# Mutating a minibinder against a TniQ family protein

The target is a TniQ family protein from Rhizobium. Its binding site spans two strands, a neighboring helix and the surrounding loops.

Target sequence: MIRDIADRLRGEYEYLFHDSMRDLPDGWTEPLVHLLERMYRLSTVGPSNFMSPGLITWVNLRVEVGSSSASAFAMPIMAPGKWHPTRALECVEALLAFHRSTQETCSVCGSEGHLRMRILGGTNEGVYCEEHAGGVA

The 71-residue starting binder: MKFLKENMDKVEEQVEEFLKEYDSEEAKELLKELRELKEEVKNGKATSKQVERFLEIAAKILKVFGEVMYN

Predicted starting complex, target first:
Amino acid sequence: MIRDIADRLRGEYEYLFHDSMRDLPDGWTEPLVHLLERMYRLSTVGPSNFMSPGLITWVNLRVEVGSSSASAFAMPIMAPGKWHPTRALECVEALLAFHRSTQETCSVCGSEGHLRMRILGGTNEGVYCEEHAGGVA
Amino acid sequence: MKFLKENMDKVEEQVEEFLKEYDSEEAKELLKELRELKEEVKNGKATSKQVERFLEIAAKILKVFGEVMYN
């Protein structure tokens, strides 16, 4: 991820952003932005709702980068009174959507892609569009 | 795999705590499924399908918790 973009996202999503997100390939920045926006909306339930105040912050949103996808993990606290089940389900749906989006998004440029080997350097399995699968070593 | 394993351990712990207070056969079955998935991924990188499987198990567990705890 480009450093200036990561620093901006850290400022915009202070308690949601984690340094593991900096390891994302540049092309997966937009999938991450969508995830952060969804999680931010899920975290804005008012103080009167014990289930939702700070839902995202207490689940410690984290990202792992793989060659065929990226995965996001956020673990809601399941003890009674810690979170609302509907919000927790929406959180898990956001994590699934992020994971699936990276499977279909070129990791280099962010255009539509799919899992393939780069033509050069046969150990470089990844998610690429036609341009980046064929034209990059 | 660090965060996947951490999250699987956390979900397992939370289901175990839930089962101390609530007698739920569905939660017991989901705990078993989770433990099987943990065994499958312990020796290597998780596949994309295994990550999806974990998130699906987690969603089902959260649904059970909501049905029991909040009617």

All structures and binding effects here come from computational prediction, not laboratory measurement. Each variant mutates the best binder so far, called the baseline, and replaces it only where stated.

## L4->K

Binder L4, in helix 1, touches target F73 and makes a backbone hydrogen bond to E64. Is binding preserved in the L4->K variant? No, predicted binding is reduced. No reliable pose emerges, perhaps because a charged lysine is a poorer partner for the aromatic ring.

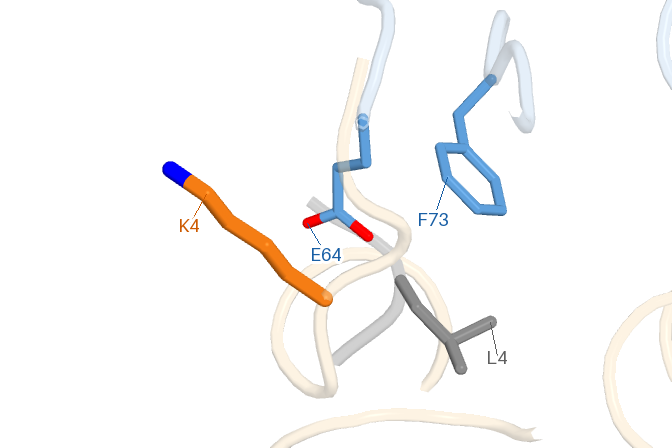
L4->K laid onto the earlier pose, with the old side chain gray, the new one orange, and target E64 and F73 blue. Here and below, any dashes link polar atoms that lie close in one sampled model; the text follows the consensus of the predictions, so the two can differ.

## L55->D

Binder L55, in helix 3, rests against target L95 and L96. Would L55->D strengthen the grip? No, it weakens the modelled grip. The binder's placement becomes uncertain, probably because burying a carboxylate against leucines is costly.

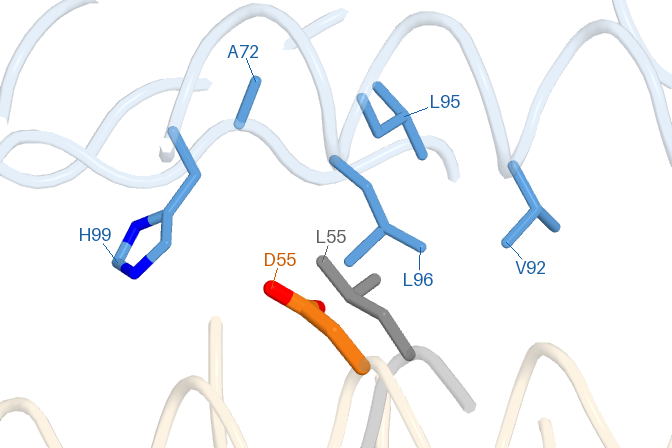
L55->D near target V92, L95 and L96.

## L4->N + E52->S

Binder L4 meets target E64 and F73, while binder E52 touches H99 and forms a salt bridge with R100. If we make L4->N + E52->S, do we lose affinity? Yes, predicted affinity falls. There is no dependable pose, and losing either the nonpolar contact or the charge pair could be responsible.

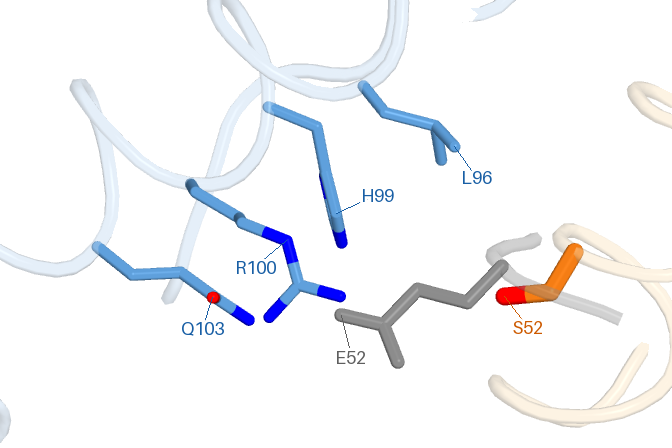
E52->S near target H99 and R100.

## E52->N

Is binding preserved when E52->N alone alters the partner of target H99 and R100? No, computed binding is reduced. The pose is unresolved, but a neutral amide cannot form the salt bridge, which suggests that the charge matters.

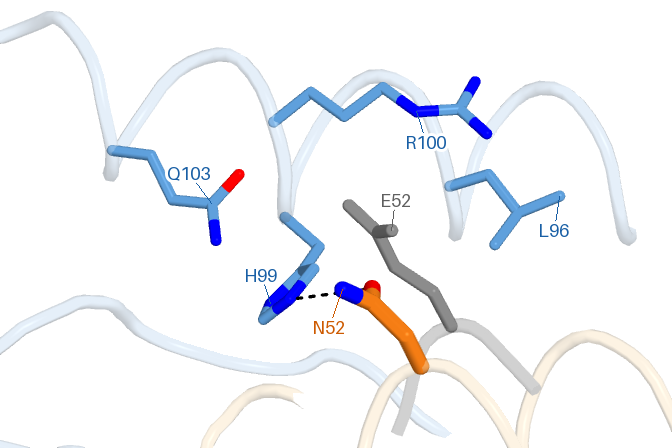
E52->N near target H99 and R100.

## Y70->N

Binder Y70, in the terminal loop, lies on target P85. Would Y70->N strengthen the grip? No, predicted binding stays roughly where it was. Asparagine still touches P85, so this contact apparently needs no aromatic ring. The baseline keeps tyrosine.

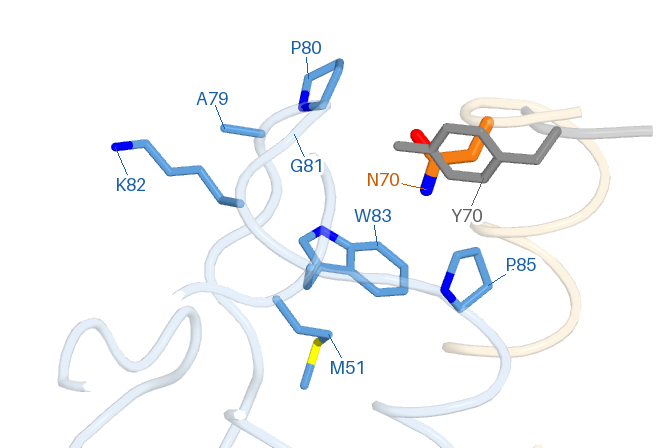
Y70->N near target G81 and P85.

## K10->E

Binder K10, in helix 1, leans on target M75. If we make K10->E, do we lose affinity? No, we gain predicted affinity, and this becomes the baseline. Glutamate forms a salt bridge with target R62, although binder L4 loses its backbone bond to E64. An acid probably suits the nearby arginine better than another positive charge does.

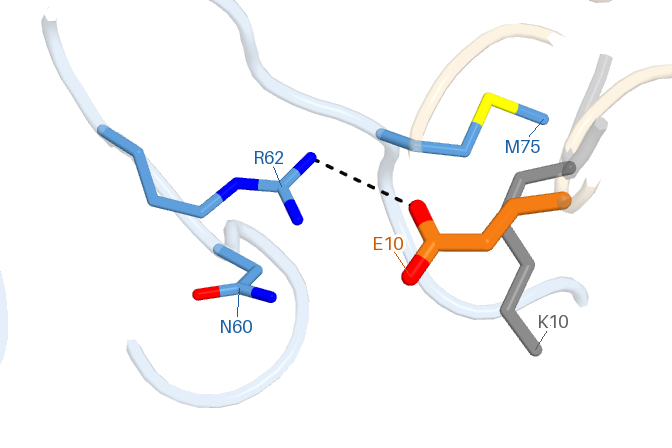
K10->E near target R62 and M75.

## E67->S

Binder E67, late in helix 3, only grazes target P85. Is binding preserved with E67->S? No, it is predicted to drop. Serine has no stable contact, and the packing on target F73 shifts from binder L4 and V51 to V11. Serine's weaker preference for helices may contribute, but the local contacts explain little.

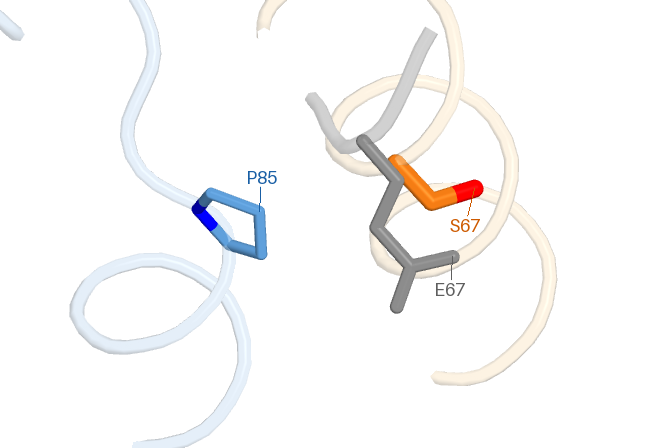
E67->S near target P85.

## V51->Q

Binder V51, in helix 3, sits against target F73. Would V51->Q strengthen the grip? No, it greatly weakens the predicted grip. No convincing complex forms, suggesting that a longer, polar side chain fits poorly beside the ring.

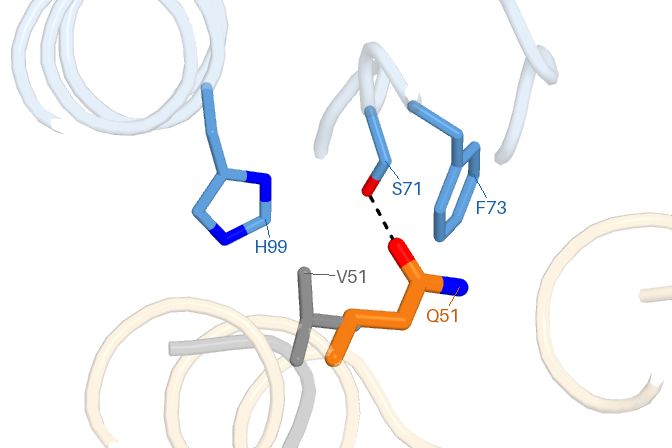
V51->Q near target F73 and H99.

## F3->Y + A58->K + A59->L

Binder F3 touches target S20, R62, V63, E64 and F73. In helix 3, A58 has no lasting partner and A59 touches target V92. If we make F3->Y + A58->K + A59->L, do we lose affinity? No, the predicted gain is large, and all three enter the baseline.

Y3 keeps target R62, E64 and F73. K58 touches target V92 and hydrogen bonds to the A74 backbone, while L59 reaches target L89, V92 and E93. Binder L4 regains its backbone bond, and binder S48 trades side-chain bonds with H99 and Q103 for one with S68. Longer side chains plausibly fill space the alanines leave empty, though no single mutation can be credited.

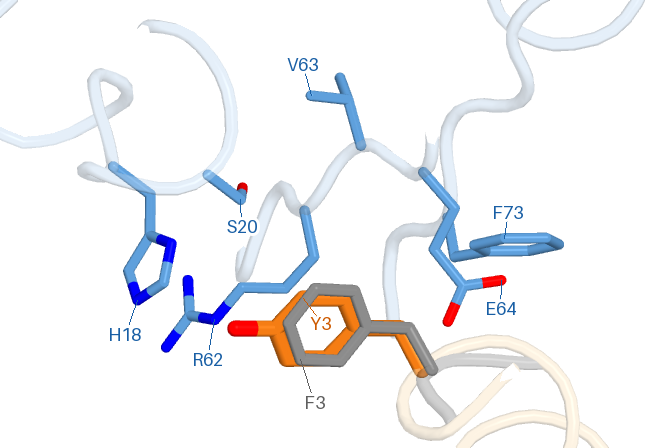
F3->Y near target R62, E64 and F73.

## N7->R

Binder N7, in helix 1, touches target F73 and hydrogen bonds to the A74 backbone. Is binding preserved with N7->R? No, modelled binding is sharply reduced. The binder finds no trustworthy pose, and arginine may be too long for this close approach to the strand.

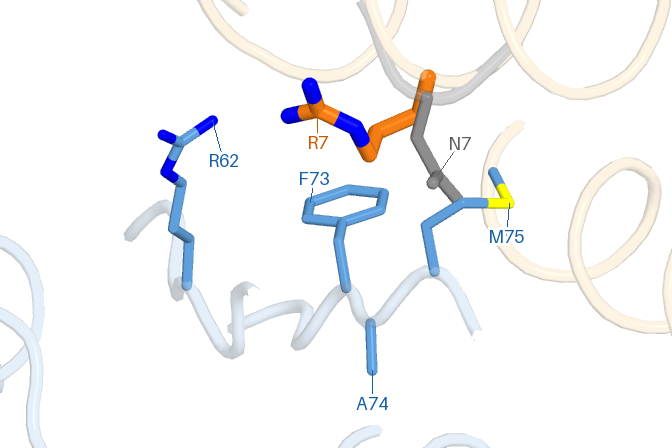
N7->R near target R62, F73 and A74.

## N7->D + L55->A + L62->M

Binder N7 meets target F73 and A74, L55 meets target L95 and L96, and L62 meets target M78, A88, L89 and V92. Would N7->D + L55->A + L62->M strengthen the grip? No, the computed grip is far weaker.

D7 pairs with target R62 but loses the A74 hydrogen bond, A55 only brushes target V92 and L96, and M62 spreads toward target M75 and P76. Lost leucine packing at position 55 is a plausible cause, though it is not isolated.

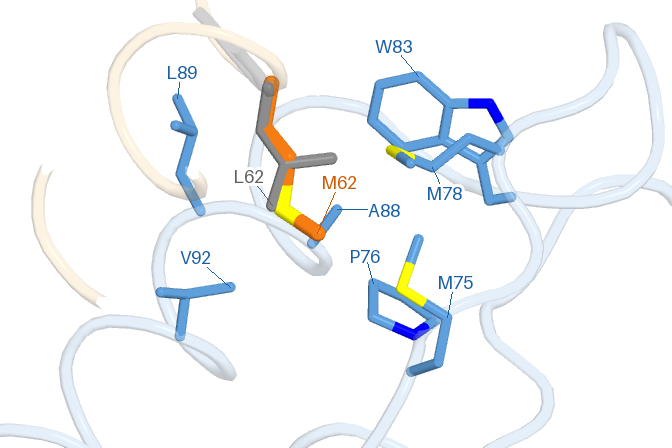
L62->M near target M75, M78 and L89.

## L62->V

Binder L62, in helix 3, contacts target M78, A88, L89 and V92. If we make L62->V, do we lose affinity? No, predicted affinity rises, and valine joins the baseline. It keeps those partners except V92. A compact side chain may fit more easily, although the contacts alone do not explain the gain.

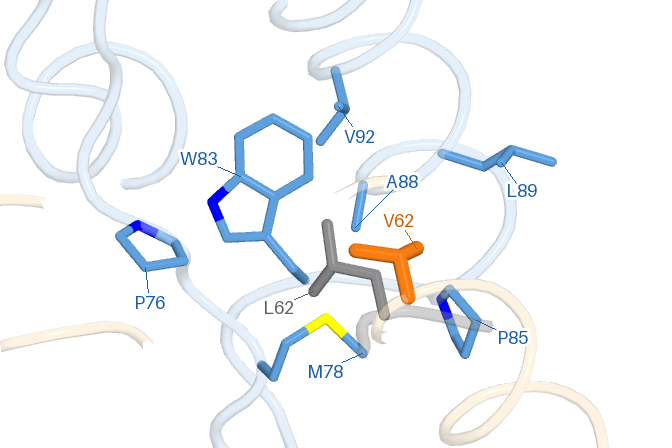
L62->V near target M78, A88 and L89.

## K45->R

Binder K45 lies in a loop with no persistent target contact. Is binding preserved with K45->R? Yes, it is essentially preserved in the prediction. Arginine also finds no partner and has the same charge, which likely explains the tie. Lysine stays.

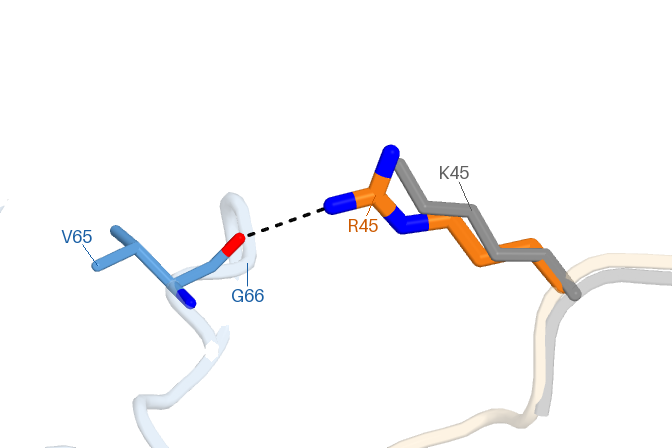
K45->R with target V65 and G66.

## S48->T + V62->W

Binder S48, early in helix 3, hydrogen bonds to target S68, S69 and H99, while V62 touches target M78, A88 and L89. Would S48->T + V62->W strengthen the grip? No, it is predicted to weaken greatly.

T48 keeps its bonds and adds packing. W62 leaves target M78 and L89 for M75, P76 and V92. Tryptophan may be too bulky for valine's niche, but threonine's share is unknown.

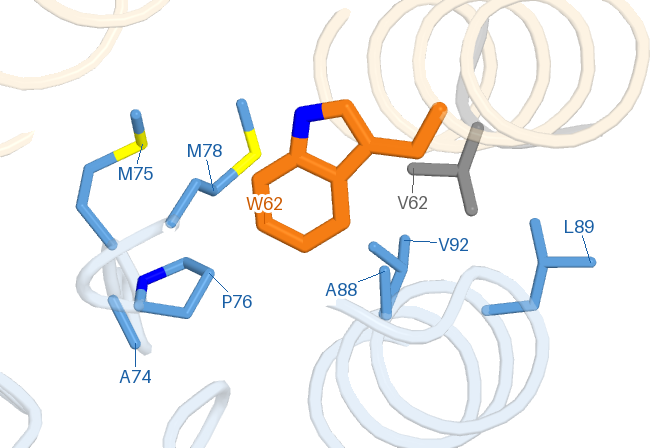
V62->W near target M75, M78 and A88.

## L4->V + V51->S

Binder L4 and V51 share target F73, and also meet target E64 and H99 respectively. If we make L4->V + V51->S, do we lose affinity? Yes, computed affinity falls steeply. V4 hardly reaches E64, and S51 holds no contact. The likely cost is the loss of nonpolar cover around F73.

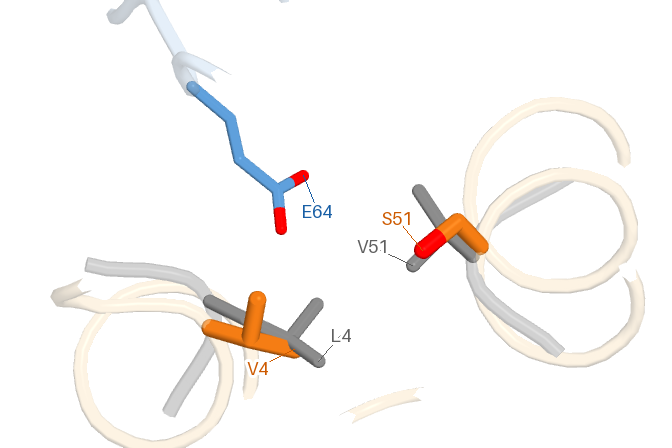
L4->V + V51->S with target E64, the old binder laid onto the new pose.

## M1->S + E56->L

Binder M1 skims target E64, and E56 in helix 3 forms a salt bridge with target R100. Is binding preserved with M1->S + E56->L? It is preserved and improved in the prediction, so both enter the baseline.

S1 makes a backbone hydrogen bond to E64, while L56 lightly touches target L96 and R100. This salt bridge appears dispensable, though either mutation could supply the gain.

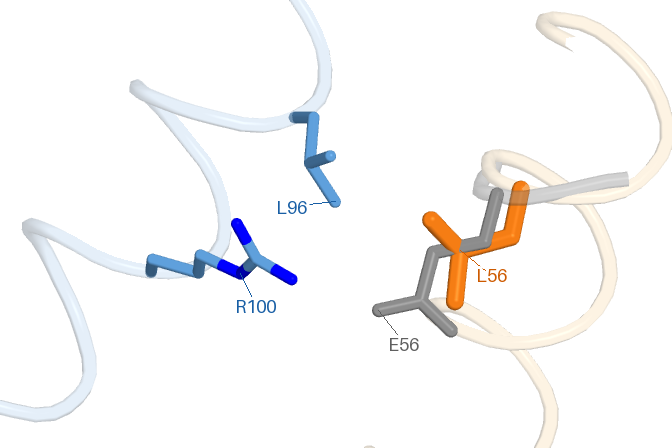
E56->L near target L96 and R100.

## K2->E + E10->H + E52->P

Binder K2 bonds through its backbone to target E64, E10 now rests on target M75, and E52 touches target L96 and pairs with R100. Would K2->E + E10->H + E52->P strengthen the grip? No, the modelled grip is much weaker.

E2 and H10 keep those contacts, but P52 touches target H99 and loses the salt bridge. Proline may also distort helix 3, making it the leading suspect of the three.

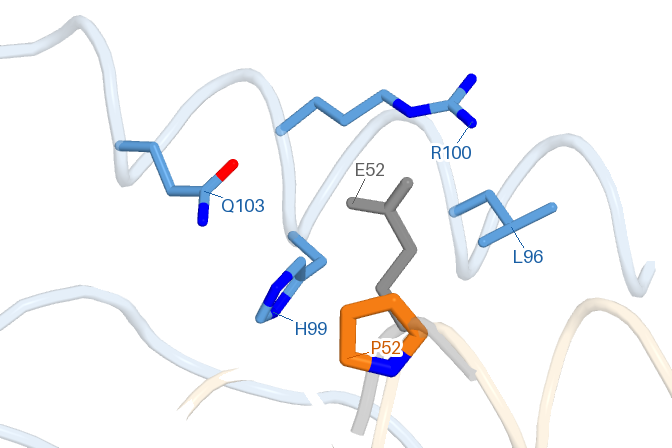
E52->P near target H99 and R100.

## S1->V + V51->T + K58->R

Binder S1 bonds to target E64, V51 touches target F73 and H99, and K58 lies on target V92. If we make S1->V + V51->T + K58->R, do we lose affinity? Yes, expected affinity falls.

All these contacts persist, and R58 adds a bond to the target A74 backbone, so contacts do not explain the loss. Threonine's hydroxyl beside F73 is one possible cost.

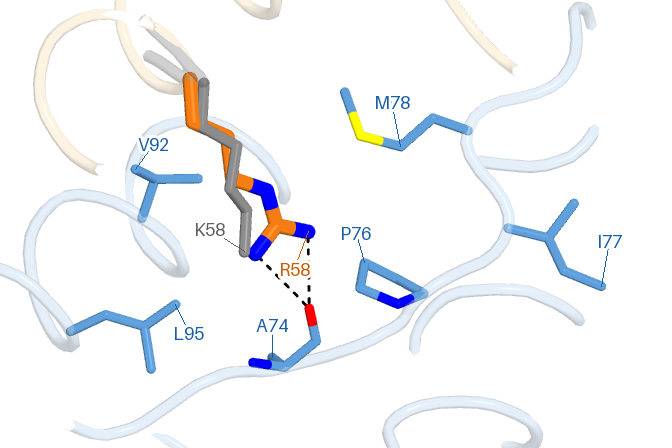
K58->R near target A74 and V92.

## L4->S + V11->E + V51->Y

Binder L4 meets target E64 and F73, V11 in helix 1 has no regular partner, and V51 meets target F73 and H99. Is binding preserved with L4->S + V11->E + V51->Y? No, predicted binding is greatly reduced. With no credible pose, we can only suspect that added polarity in helix 1 and bulk at position 51 disrupt packing around F73.

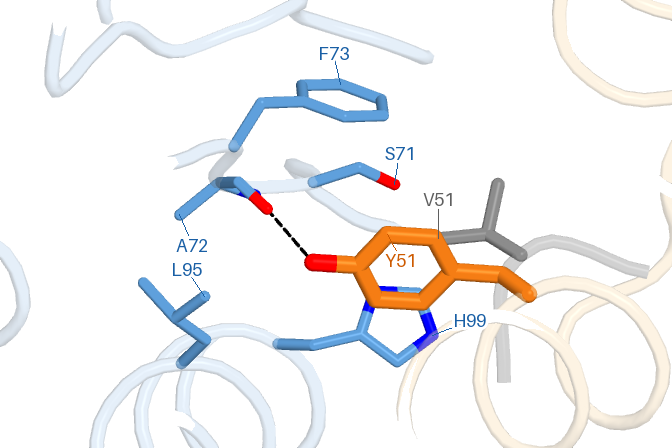
V51->Y near target F73 and H99.

## What this target wants

The best design is the baseline reached with M1->S + E56->L, which also carries F3->Y, K10->E, A58->K, A59->L and L62->V. It is predicted to bind far better than the starting binder, with a confidently modelled interface.

Its sequence: SKYLKENMDEVEEQVEEFLKEYDSEEAKELLKELRELKEEVKNGKATSKQVERFLLIKLKIVKVFGEVMYN

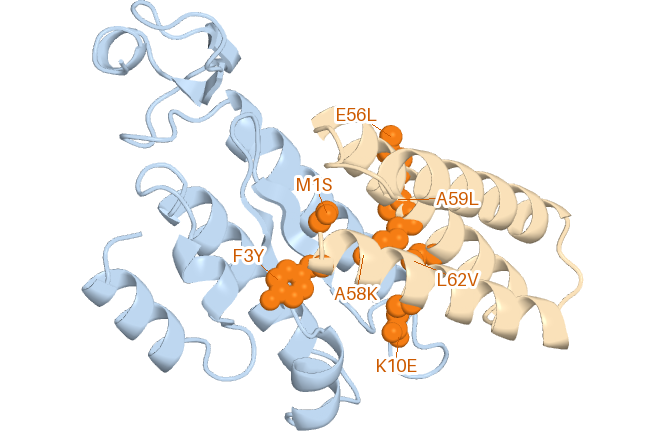
The final complex, with the target pale blue, the binder pale orange and side chains that differ from the start as orange spheres.

The predictions favor a binder whose first four residues offer backbone hydrogen bonds to target E64, and which surrounds target F73 with aromatic Y3 and F54, aliphatic L4 and V51, and a small amide at N7. Along the target helix and adjoining loop, they favor leucines at binder positions 55 and 59, lysine's long chain at 58 and compact valine at 62, though the choices at 3, 58 and 59 are supported only as a group. Glutamate suits binder position 10, and also position 52 opposite target R100, while binder S48 supplies hydrogen bonds. Positions 45 and 70 tolerate the swaps tried.

The predictions disfavor polar or charged replacements at binder positions 4, 51 and 55, arginine at 7, serine at 67, loss of the acid at 52, and probably great bulk at 62.